# Mutating a nanobody against a SinR family protein

The target is a SinR family protein from Alphaproteobacteria, possibly a single domain of it.

Target sequence: MANYIVSYDLNGSTPTHKEMDAYISANVKWTRGRILETVWYIGTSDSKSVVFDYFNKILSKNDRLLVVSCSDASWRNLIVNDESFRSEWNANW

Starting nanobody, numbered sequentially rather than by an antibody scheme: QVQLQESGGGLVQAGGSLRLSCAASGSISSNDVVGWYRQAPGKQREFVAISIRAVILYAGSVKGRFTISRDNAKNTVYLQMNSLEPEDTAVYYCNVFKPGKDYWGQGTQVTVSA

Folding the sequences together gives this model.
């Protein structure tokens, strides 16, 4: 299991942010939550390349994507419940 | 391994319709990402349509004109293309993404004449 932080900039007419939300949420096997406006937490045993490939499949040519696997993080005022997020983060570490 | 074979491409006049089919040699699950991509000469391959579980998404340029569907029992993915325009001219590729593995068809040419 690993903790991933995934961020994107959408620079085309599609996907919209709502379409991204729907698409990422559809992968029910991941622990997944949007923690900032364009940033997702993904908890999974899938590799970094699998996570990258999933996000990249619907992106337009000028969209930007970053996937980071990390073992430590600090945060404040995320758009998800803090206790739930810390619980998920600690469970994967 | 999953092999994908597209069919249904061809020459059509603007305003016309085509239906593409993609037969898969192996099973397609509702949790697999299935989709259609296209590549015009001199351009990068671009997203057209995708389906995973209840989520269906389209590129903005085809929204309202194209419909993706799938029949998992027949291991087949479809793209209904209506109101075709010359800018839809491209090679169309079927794609099935199972985590860790992308499967691509050989492509089928779609040509839309003015």
């Amino acid at each position: 299991m690993a903790n991933y932080i995934v961020s994107y900039d959408l620079n085309g007419s599609t996907p919209t942010h709502k379409e991204m939300d729907a698409y990422i949420s559809a992968n029910v096997k991941w622990t997944r939550g949007r923690i900032l406006e364009t940033v997702w937490y993904i908890g999974t045993s899938d590799s970094k390349s699998v996570v990258f490939d999933y996000f990249n499949k619907i992106l337009s040519k000028n969209d930007r994507l970053l996937v980071v696997s990390c073992s430590d993080a600090s945060w404040r005022n995320l758009i998800v419940n803090d206790e739930s997020f810390r619980s998920e983060w600690n469970a994967n570490w | 391994q999953v092999q994908l074979q597209e069919s249904g491409g061809g020459l059509v006049q603007a305003g016309g319709s085509l239906r593409l089919s993609c037969a898969a040699s192996g099973s397609i699950s509702s949790n697999d990402v299935v989709g259609w991509y296209r590549q015009a000469p001199g351009k990068q391959r671009e997203f057209v349509a995708i389906s995973i579980r209840a989520v269906i998404l389209y590129a903005g340029s085809v929204k309202g004109r194209f419909t993706i569907s799938r029949d998992n029992a027949k291991n087949t993915v479809y793209l209904q293309m209506n109101s075709l325009e010359p800018e839809d001219t491209a090679v169309y590729y079927c794609n099935v993404f199972k985590p860790g593995k992308d499967y691509w068809g050989q492509g089928t040419q779609v040509t839309v004449s003015a």

Every structure and binding effect here is computed, not measured.

## Round 1: What do N31->Q and F97->A do?

The nanobody's N31, in CDR1, only grazes target V28. Its F97, in CDR3, lies against target helix residues D53, Y54 and K57.

Result: The modelled interaction gets weaker, so the starting sequence remains the working design. The variant cannot be placed reliably on the target. Losing the aromatic ring is the likelier cause, though the mutations are not tested separately.

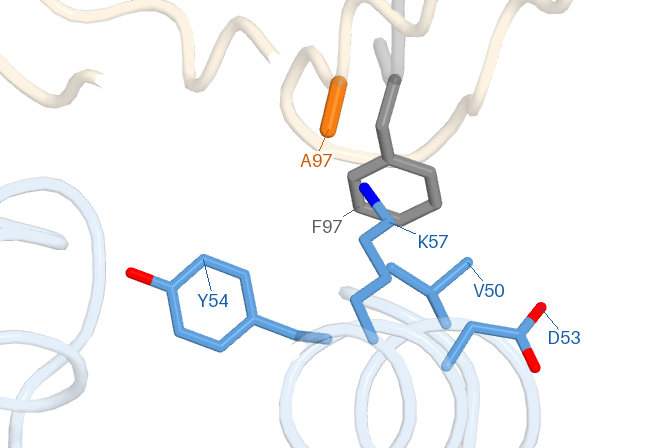
F97->A beside target V50, D53, Y54 and K57, with the old side chain gray, the new one orange and target residues blue. Here and below, any dashes link polar atoms that lie close in one sampled model; the text goes by what most predictions agree on, which may be fewer bonds.

## Round 2: What about R53->N and A54->D?

In the binder's CDR2, R53 rests against target V28, while A54 has no consistent partner.

Result: A large predicted loss, and neither mutation is kept. No dependable binding geometry emerges. Arginine's long hydrocarbon stem can cover a valine, which the shorter asparagine may fail to reach.

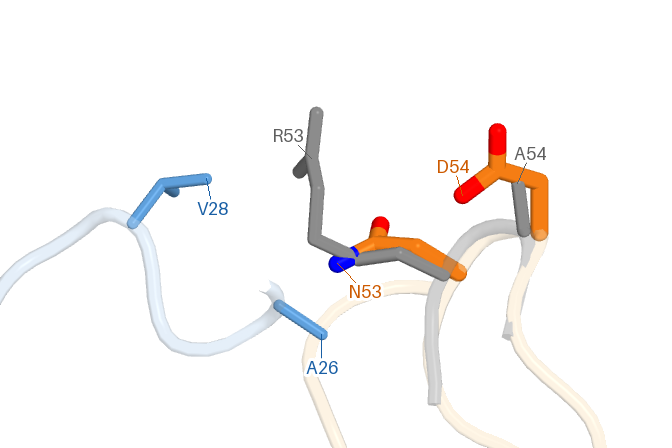
R53->N and A54->D, overlaid on the earlier pose near target A26 and V28.

## Round 3: How do I52->L, R53->K, V55->I and P99->I fare?

Binder I52 nestles among target Y23, A26 and Y54, and binder R53 meets target V28. The binder's V55 covers target A22 and A26, and its P99 touches target K29.

Result: The modelled interaction gets much weaker, and the working design stands. The new contacts are uncertain. Three of these swaps are conservative, but even similar side chains differ in branching and reach, which may matter against a helix.

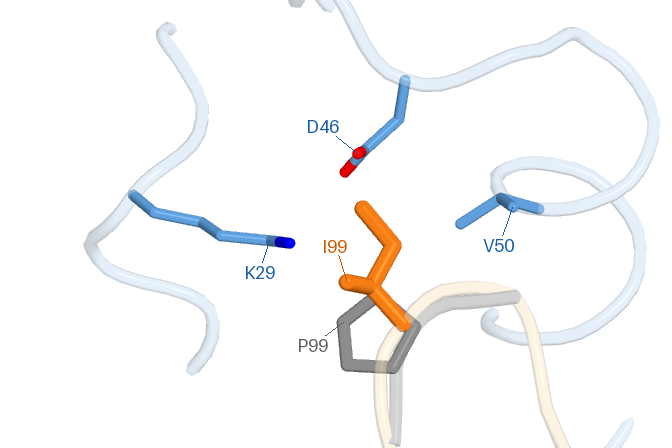
P99->I, overlaid on the earlier pose near target K29, D46 and V50.

## Round 4: What happens with V55->Y and P99->L?

Both mutations add bulk to the binder: V55 faces the target's small A22 and A26, and P99 leans on target K29.

Result: The pair brings a large predicted loss and is dropped. With no trustworthy structure, the cause stays open. Tyrosine may be too big for the alanine patch, or leucine may alter the shape of CDR3.

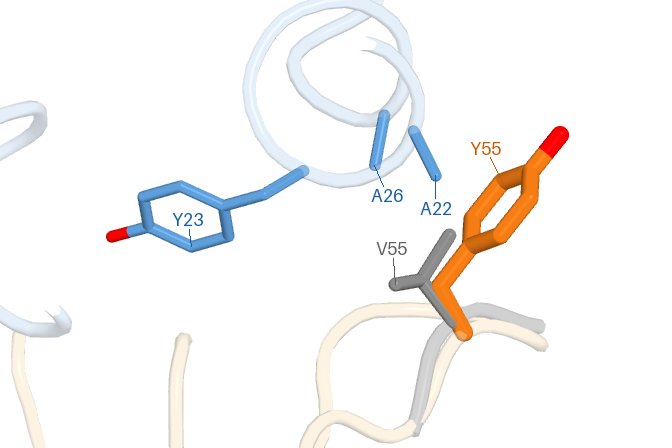
V55->Y, superimposed on the earlier pose beside target A22, Y23 and A26.

## Round 5: What follows from N31->V and Y58->R?

These binder residues sit at the rim, N31 brushing target V28 and Y58, in CDR2, brushing target T14.

Result: A much weaker modelled interaction leaves the working design as it was. The variant has no clear placement, and such light original contacts do not explain the loss.

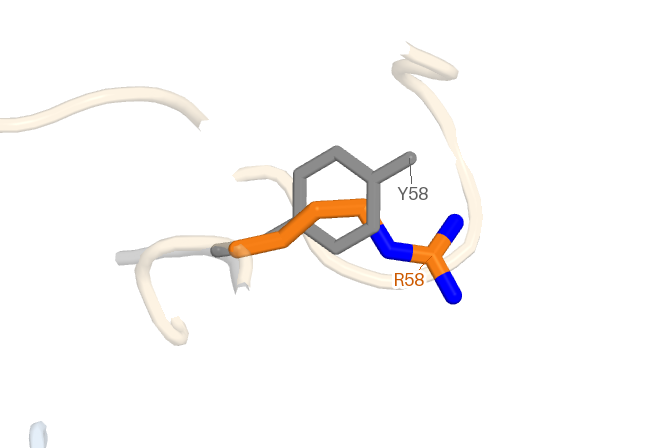
Y58->R, with no target residue close enough to be drawn.

## Round 6: What do R53->Y and A59->Q change?

A ring replaces the binder's flexible R53, which lies on target V28. Further along CDR2, A59 only just reaches target T14.

Result: The predicted loss is large, and both are discarded. The complex is too uncertain to read contacts from. Tyrosine may fit the target loop less easily than arginine, but the glutamine could also be responsible.

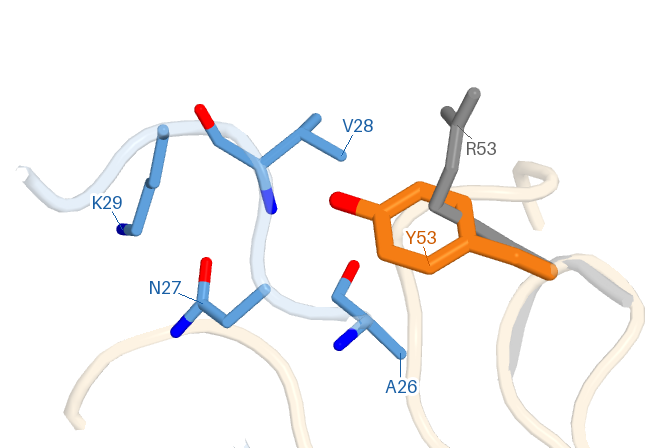
R53->Y, overlaid on the earlier pose near target A26, N27, V28 and K29.

## Round 7: How does CDR3 respond to N95->F, F97->Y, G100->W and D102->E?

Target K57 has a hydrogen bond with binder N95 and a salt bridge with binder D102. The binder's F97 covers target D53, Y54 and K57, while its G100 skims target V50.

Result: The modelled interaction gets weaker, and nothing carries forward. No reliable arrangement is found. Phenylalanine cannot replace asparagine's hydrogen bond, and tryptophan needs far more room than glycine, so either could contribute.

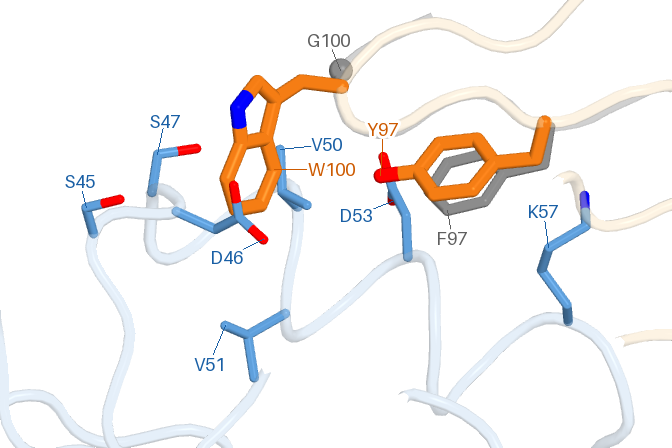
G100->W and F97->Y, superimposed on the earlier pose near target residues including D46, V50, D53 and K57.

## Round 8: What comes of N31->G, I50->F, I52->L and R53->H?

In the binder's CDR2, I50 sits against target Y23 and I58, and I52 against target Y23, A26 and Y54. Binder R53 and, faintly, N31 touch target V28.

Result: This set is dropped after a large predicted loss, with its binding mode unresolved. Both isoleucines reach between separate stretches of the target chain, so reshaping them together plausibly spoils a close hydrophobic fit.

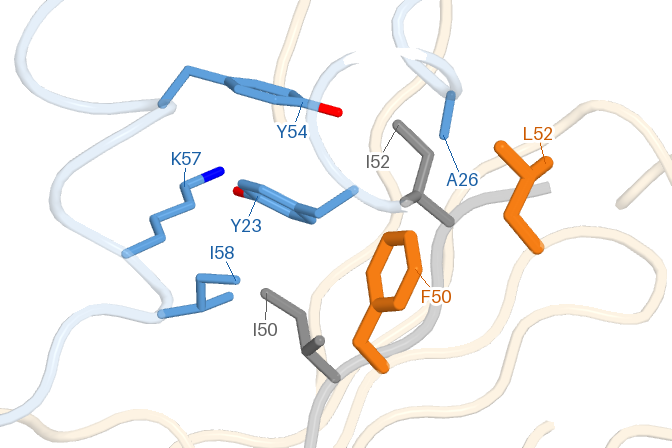
I52->L and I50->F among target Y23, A26, Y54, K57 and I58.

## Round 9: Where do A54->D and V55->L lead?

Binder A54 makes no lasting contact, while its neighbour V55 sits on target helix residues A22 and A26.

Result: The modelled interaction gets stronger, and both mutations enter the working design. Binder L55 now meets target A22 and Y23, and framework Y37 gains packing against target K57. Binder D54 still has no steady partner, so leucine's longer reach to the tyrosine is the likelier explanation, though it is not isolated. Tolerance of D54 here also casts suspicion on R53->N in round 2.

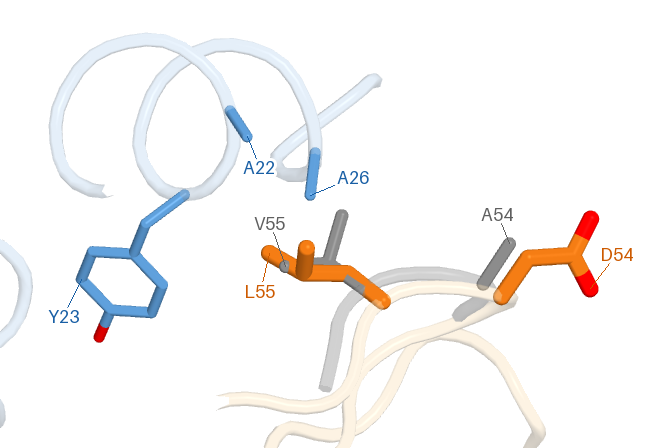
V55->L and A54->D beside target A22, Y23 and A26.

## Round 10: What is the effect of V33->T, I50->W, R53->T and L55->H?

Binder V33, in CDR1, touches target Y54. In CDR2, I50 meets target Y23 and I58, R53 meets target V28, and L55 covers target A22 and Y23.

Result: A large predicted loss, so the round 9 design stays. The variant settles into no convincing position. Adding polarity at binder positions 33 and 55 while crowding position 50 may undo the hydrophobic packing.

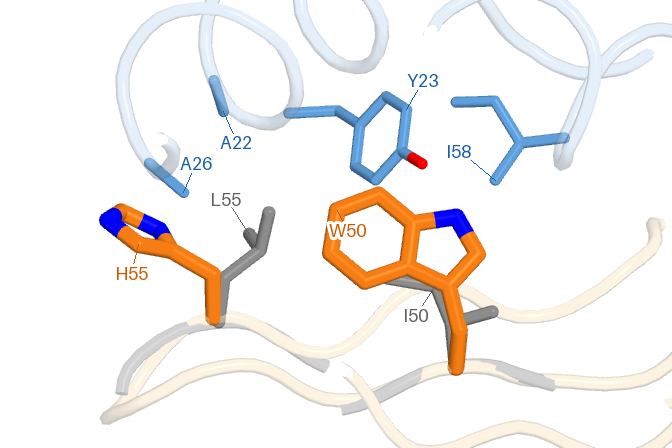
I50->W and L55->H, overlaid on the earlier pose near target A22, Y23, A26 and I58.

## Round 11: How do R53->W and F97->W play out?

Tryptophans replace binder R53, next to target V28, and binder F97, next to target D53, Y54 and K57.

Result: The modelled interaction weakens, and the pair is set aside. Binder W53 still touches target V28, while W97 keeps target Y54 and K57 and trades D53 for V50. These contacts do not clearly explain the loss.

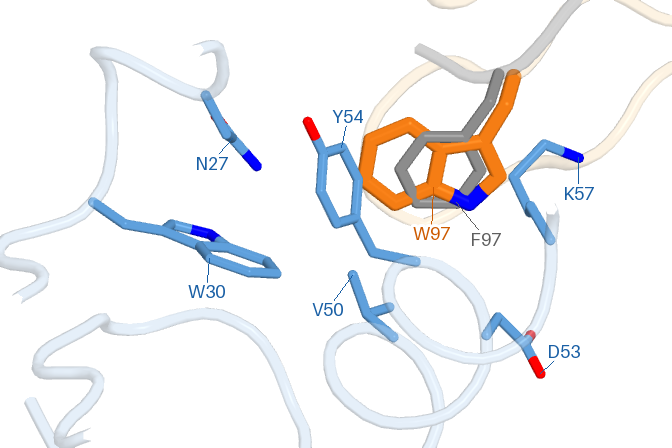
F97->W with target N27, W30, V50, D53, Y54 and K57.

## Round 12: What if F97->W comes with D102->N?

Binder F97 again starts against target D53, Y54 and K57. Binder D102 supplies the salt bridge to that same lysine.

Result: A predicted gain, and the working design takes both. Binder W97 lies against target V50, Y54 and K57 and hydrogen bonds to target D53. Binder N102 loses the salt bridge and merely brushes target D53 and K57, while binder V33 gains contact with K57.

The new hydrogen bond may help, as may removing a negative charge near target D53. Set beside round 11, this suggests that the accompanying mutation matters.

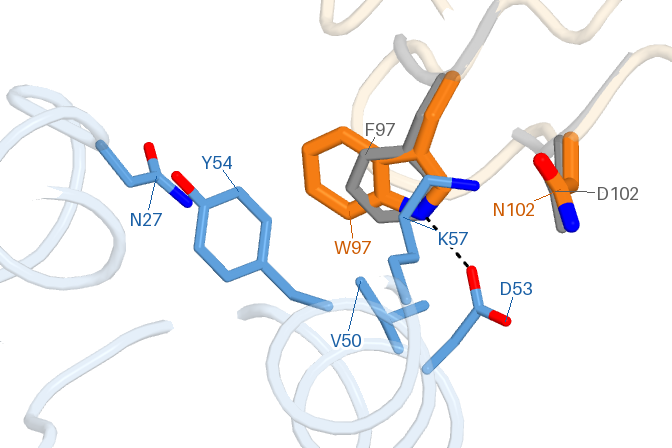
F97->W and D102->N near target N27, V50, D53, Y54 and K57.

## Round 13: What do I56->K, Y58->F, W97->F and P99->G bring?

Binder I56 has no regular partner, and Y58 skims target T14. The binder's W97 holds the packing and hydrogen bond just described, while its P99 now only grazes target K29 and D46.

Result: The modelled interaction gets stronger, and all four carry forward. Binder F97 returns to target D53, Y54 and K57, and binder N102 gains a hydrogen bond to K57. The binder's K56 and G99 make no steady contact, and its F58 still skims target T14.

Tryptophan's hydrogen bond therefore seems dispensable. Glycine might let CDR3 settle differently, but no single mutation can take the credit.

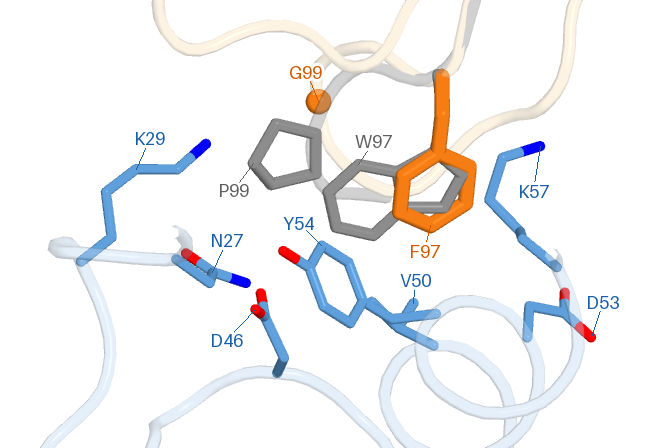
W97->F and P99->G near target residues including K29, D46, D53, Y54 and K57.

## Round 14: How does CDR2 take I50->V, I52->E, L55->I and F58->Y?

Binder I50, I52 and L55 surround target Y23, between them also reaching target A22, A26, Y54 and I58. Binder F58 lightly touches target T14.

Result: The predicted loss is large, and the working design is unchanged. New contacts cannot be assigned with confidence. Glutamate is the chief suspect, since burying a charge among hydrophobic side chains is usually costly.

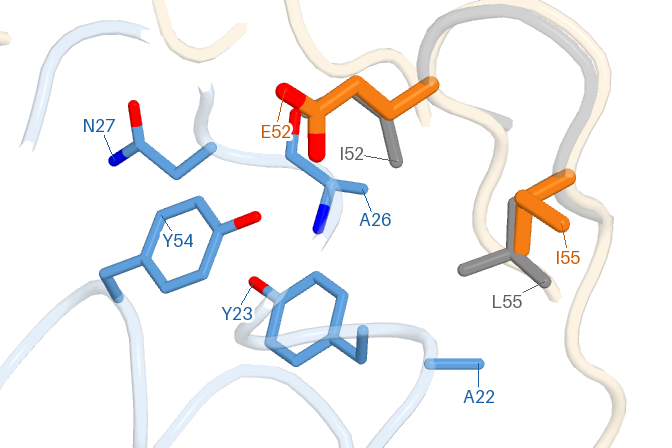
I52->E and L55->I, overlaid on the earlier pose near target A22, Y23, A26, N27 and Y54.

## Round 15: What about N31->W and V33->Y in CDR1?

Binder N31 is at the edge of target V28, while binder V33 tucks against target Y54 and K57.

Result: The modelled interaction becomes much weaker, and neither is kept. There is no credible pose to inspect, but a space that suits valine may be too tight for tyrosine.

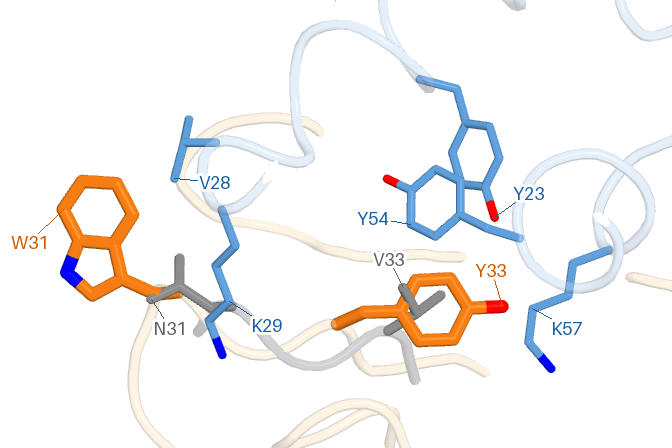
V33->Y and N31->W beside target Y23, V28, K29, Y54 and K57.

## Round 16: What happens with L57->Q and F58->V?

Binder L57, in CDR2, lies along target E19 and Y23. Its neighbour F58 has only a glancing contact with target T14.

Result: Both are rejected after a large predicted loss, and the variant's placement is unclear. Polar glutamine may cover target Y23 less well, and losing the neighbouring ring could unsettle the nanobody's own structure.

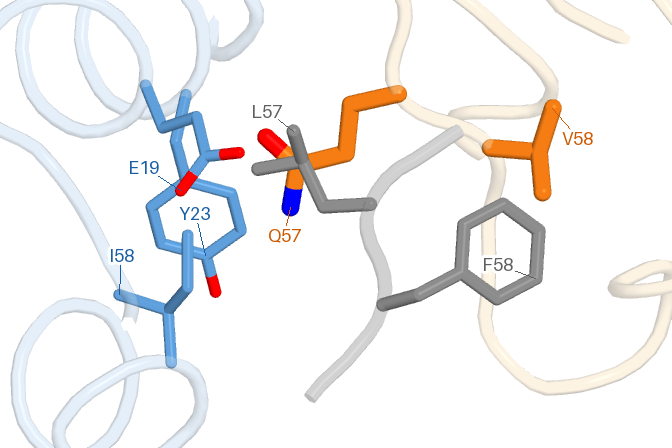
L57->Q and F58->V near target E19, Y23 and I58.

## The final design and what the target asks for

The best design is the one from round 13, a large predicted gain over the start, with a moderately confident modelled interface. It carries A54->D, V55->L, I56->K, Y58->F, P99->G and D102->N.

Final sequence: QVQLQESGGGLVQAGGSLRLSCAASGSISSNDVVGWYRQAPGKQREFVAISIRDLKLFAGSVKGRFTISRDNAKNTVYLQMNSLEPEDTAVYYCNVFKGGKNYWGQGTQVTVSA

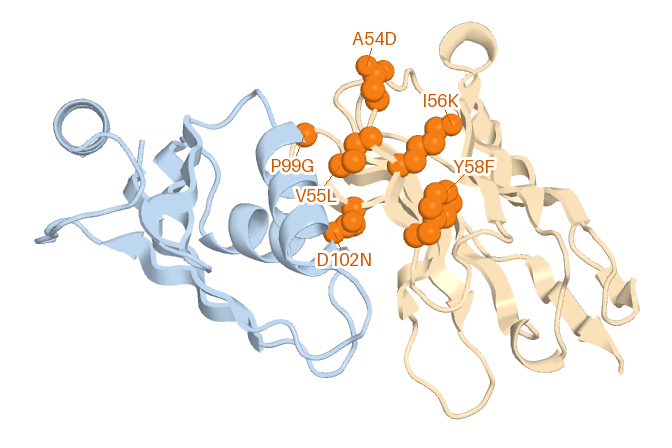
The final complex, with the target pale blue, the binder pale orange and side chains that differ from the start as orange spheres.

The predictions favor aliphatic side chains over the target's helical patch around Y23, Y54 and I58. Binder V33, I50, I52, L55 and L57 provide these, with framework F47 alongside. At binder position 55, leucine is the only replacement tried that features in a predicted gain.

Target K57 is the polar focus, making hydrogen bonds with binder Y37, N95 and N102, so a salt bridge there appears optional. Beside it, the predictions favor phenylalanine or tryptophan at binder position 97. At the edges, binder R53 covers target V28, the backbone of binder G60 bonds to target T14, and binder K63 pairs with target E19. The framework contacts are never tested by mutation.

The predictions argue against large rings or polar groups in the aliphatic cluster, and against replacing binder R53 or N31, as every such variant has a weaker modelled interaction. Because the mutations always come in groups, these preferences are inferences from the overall pattern.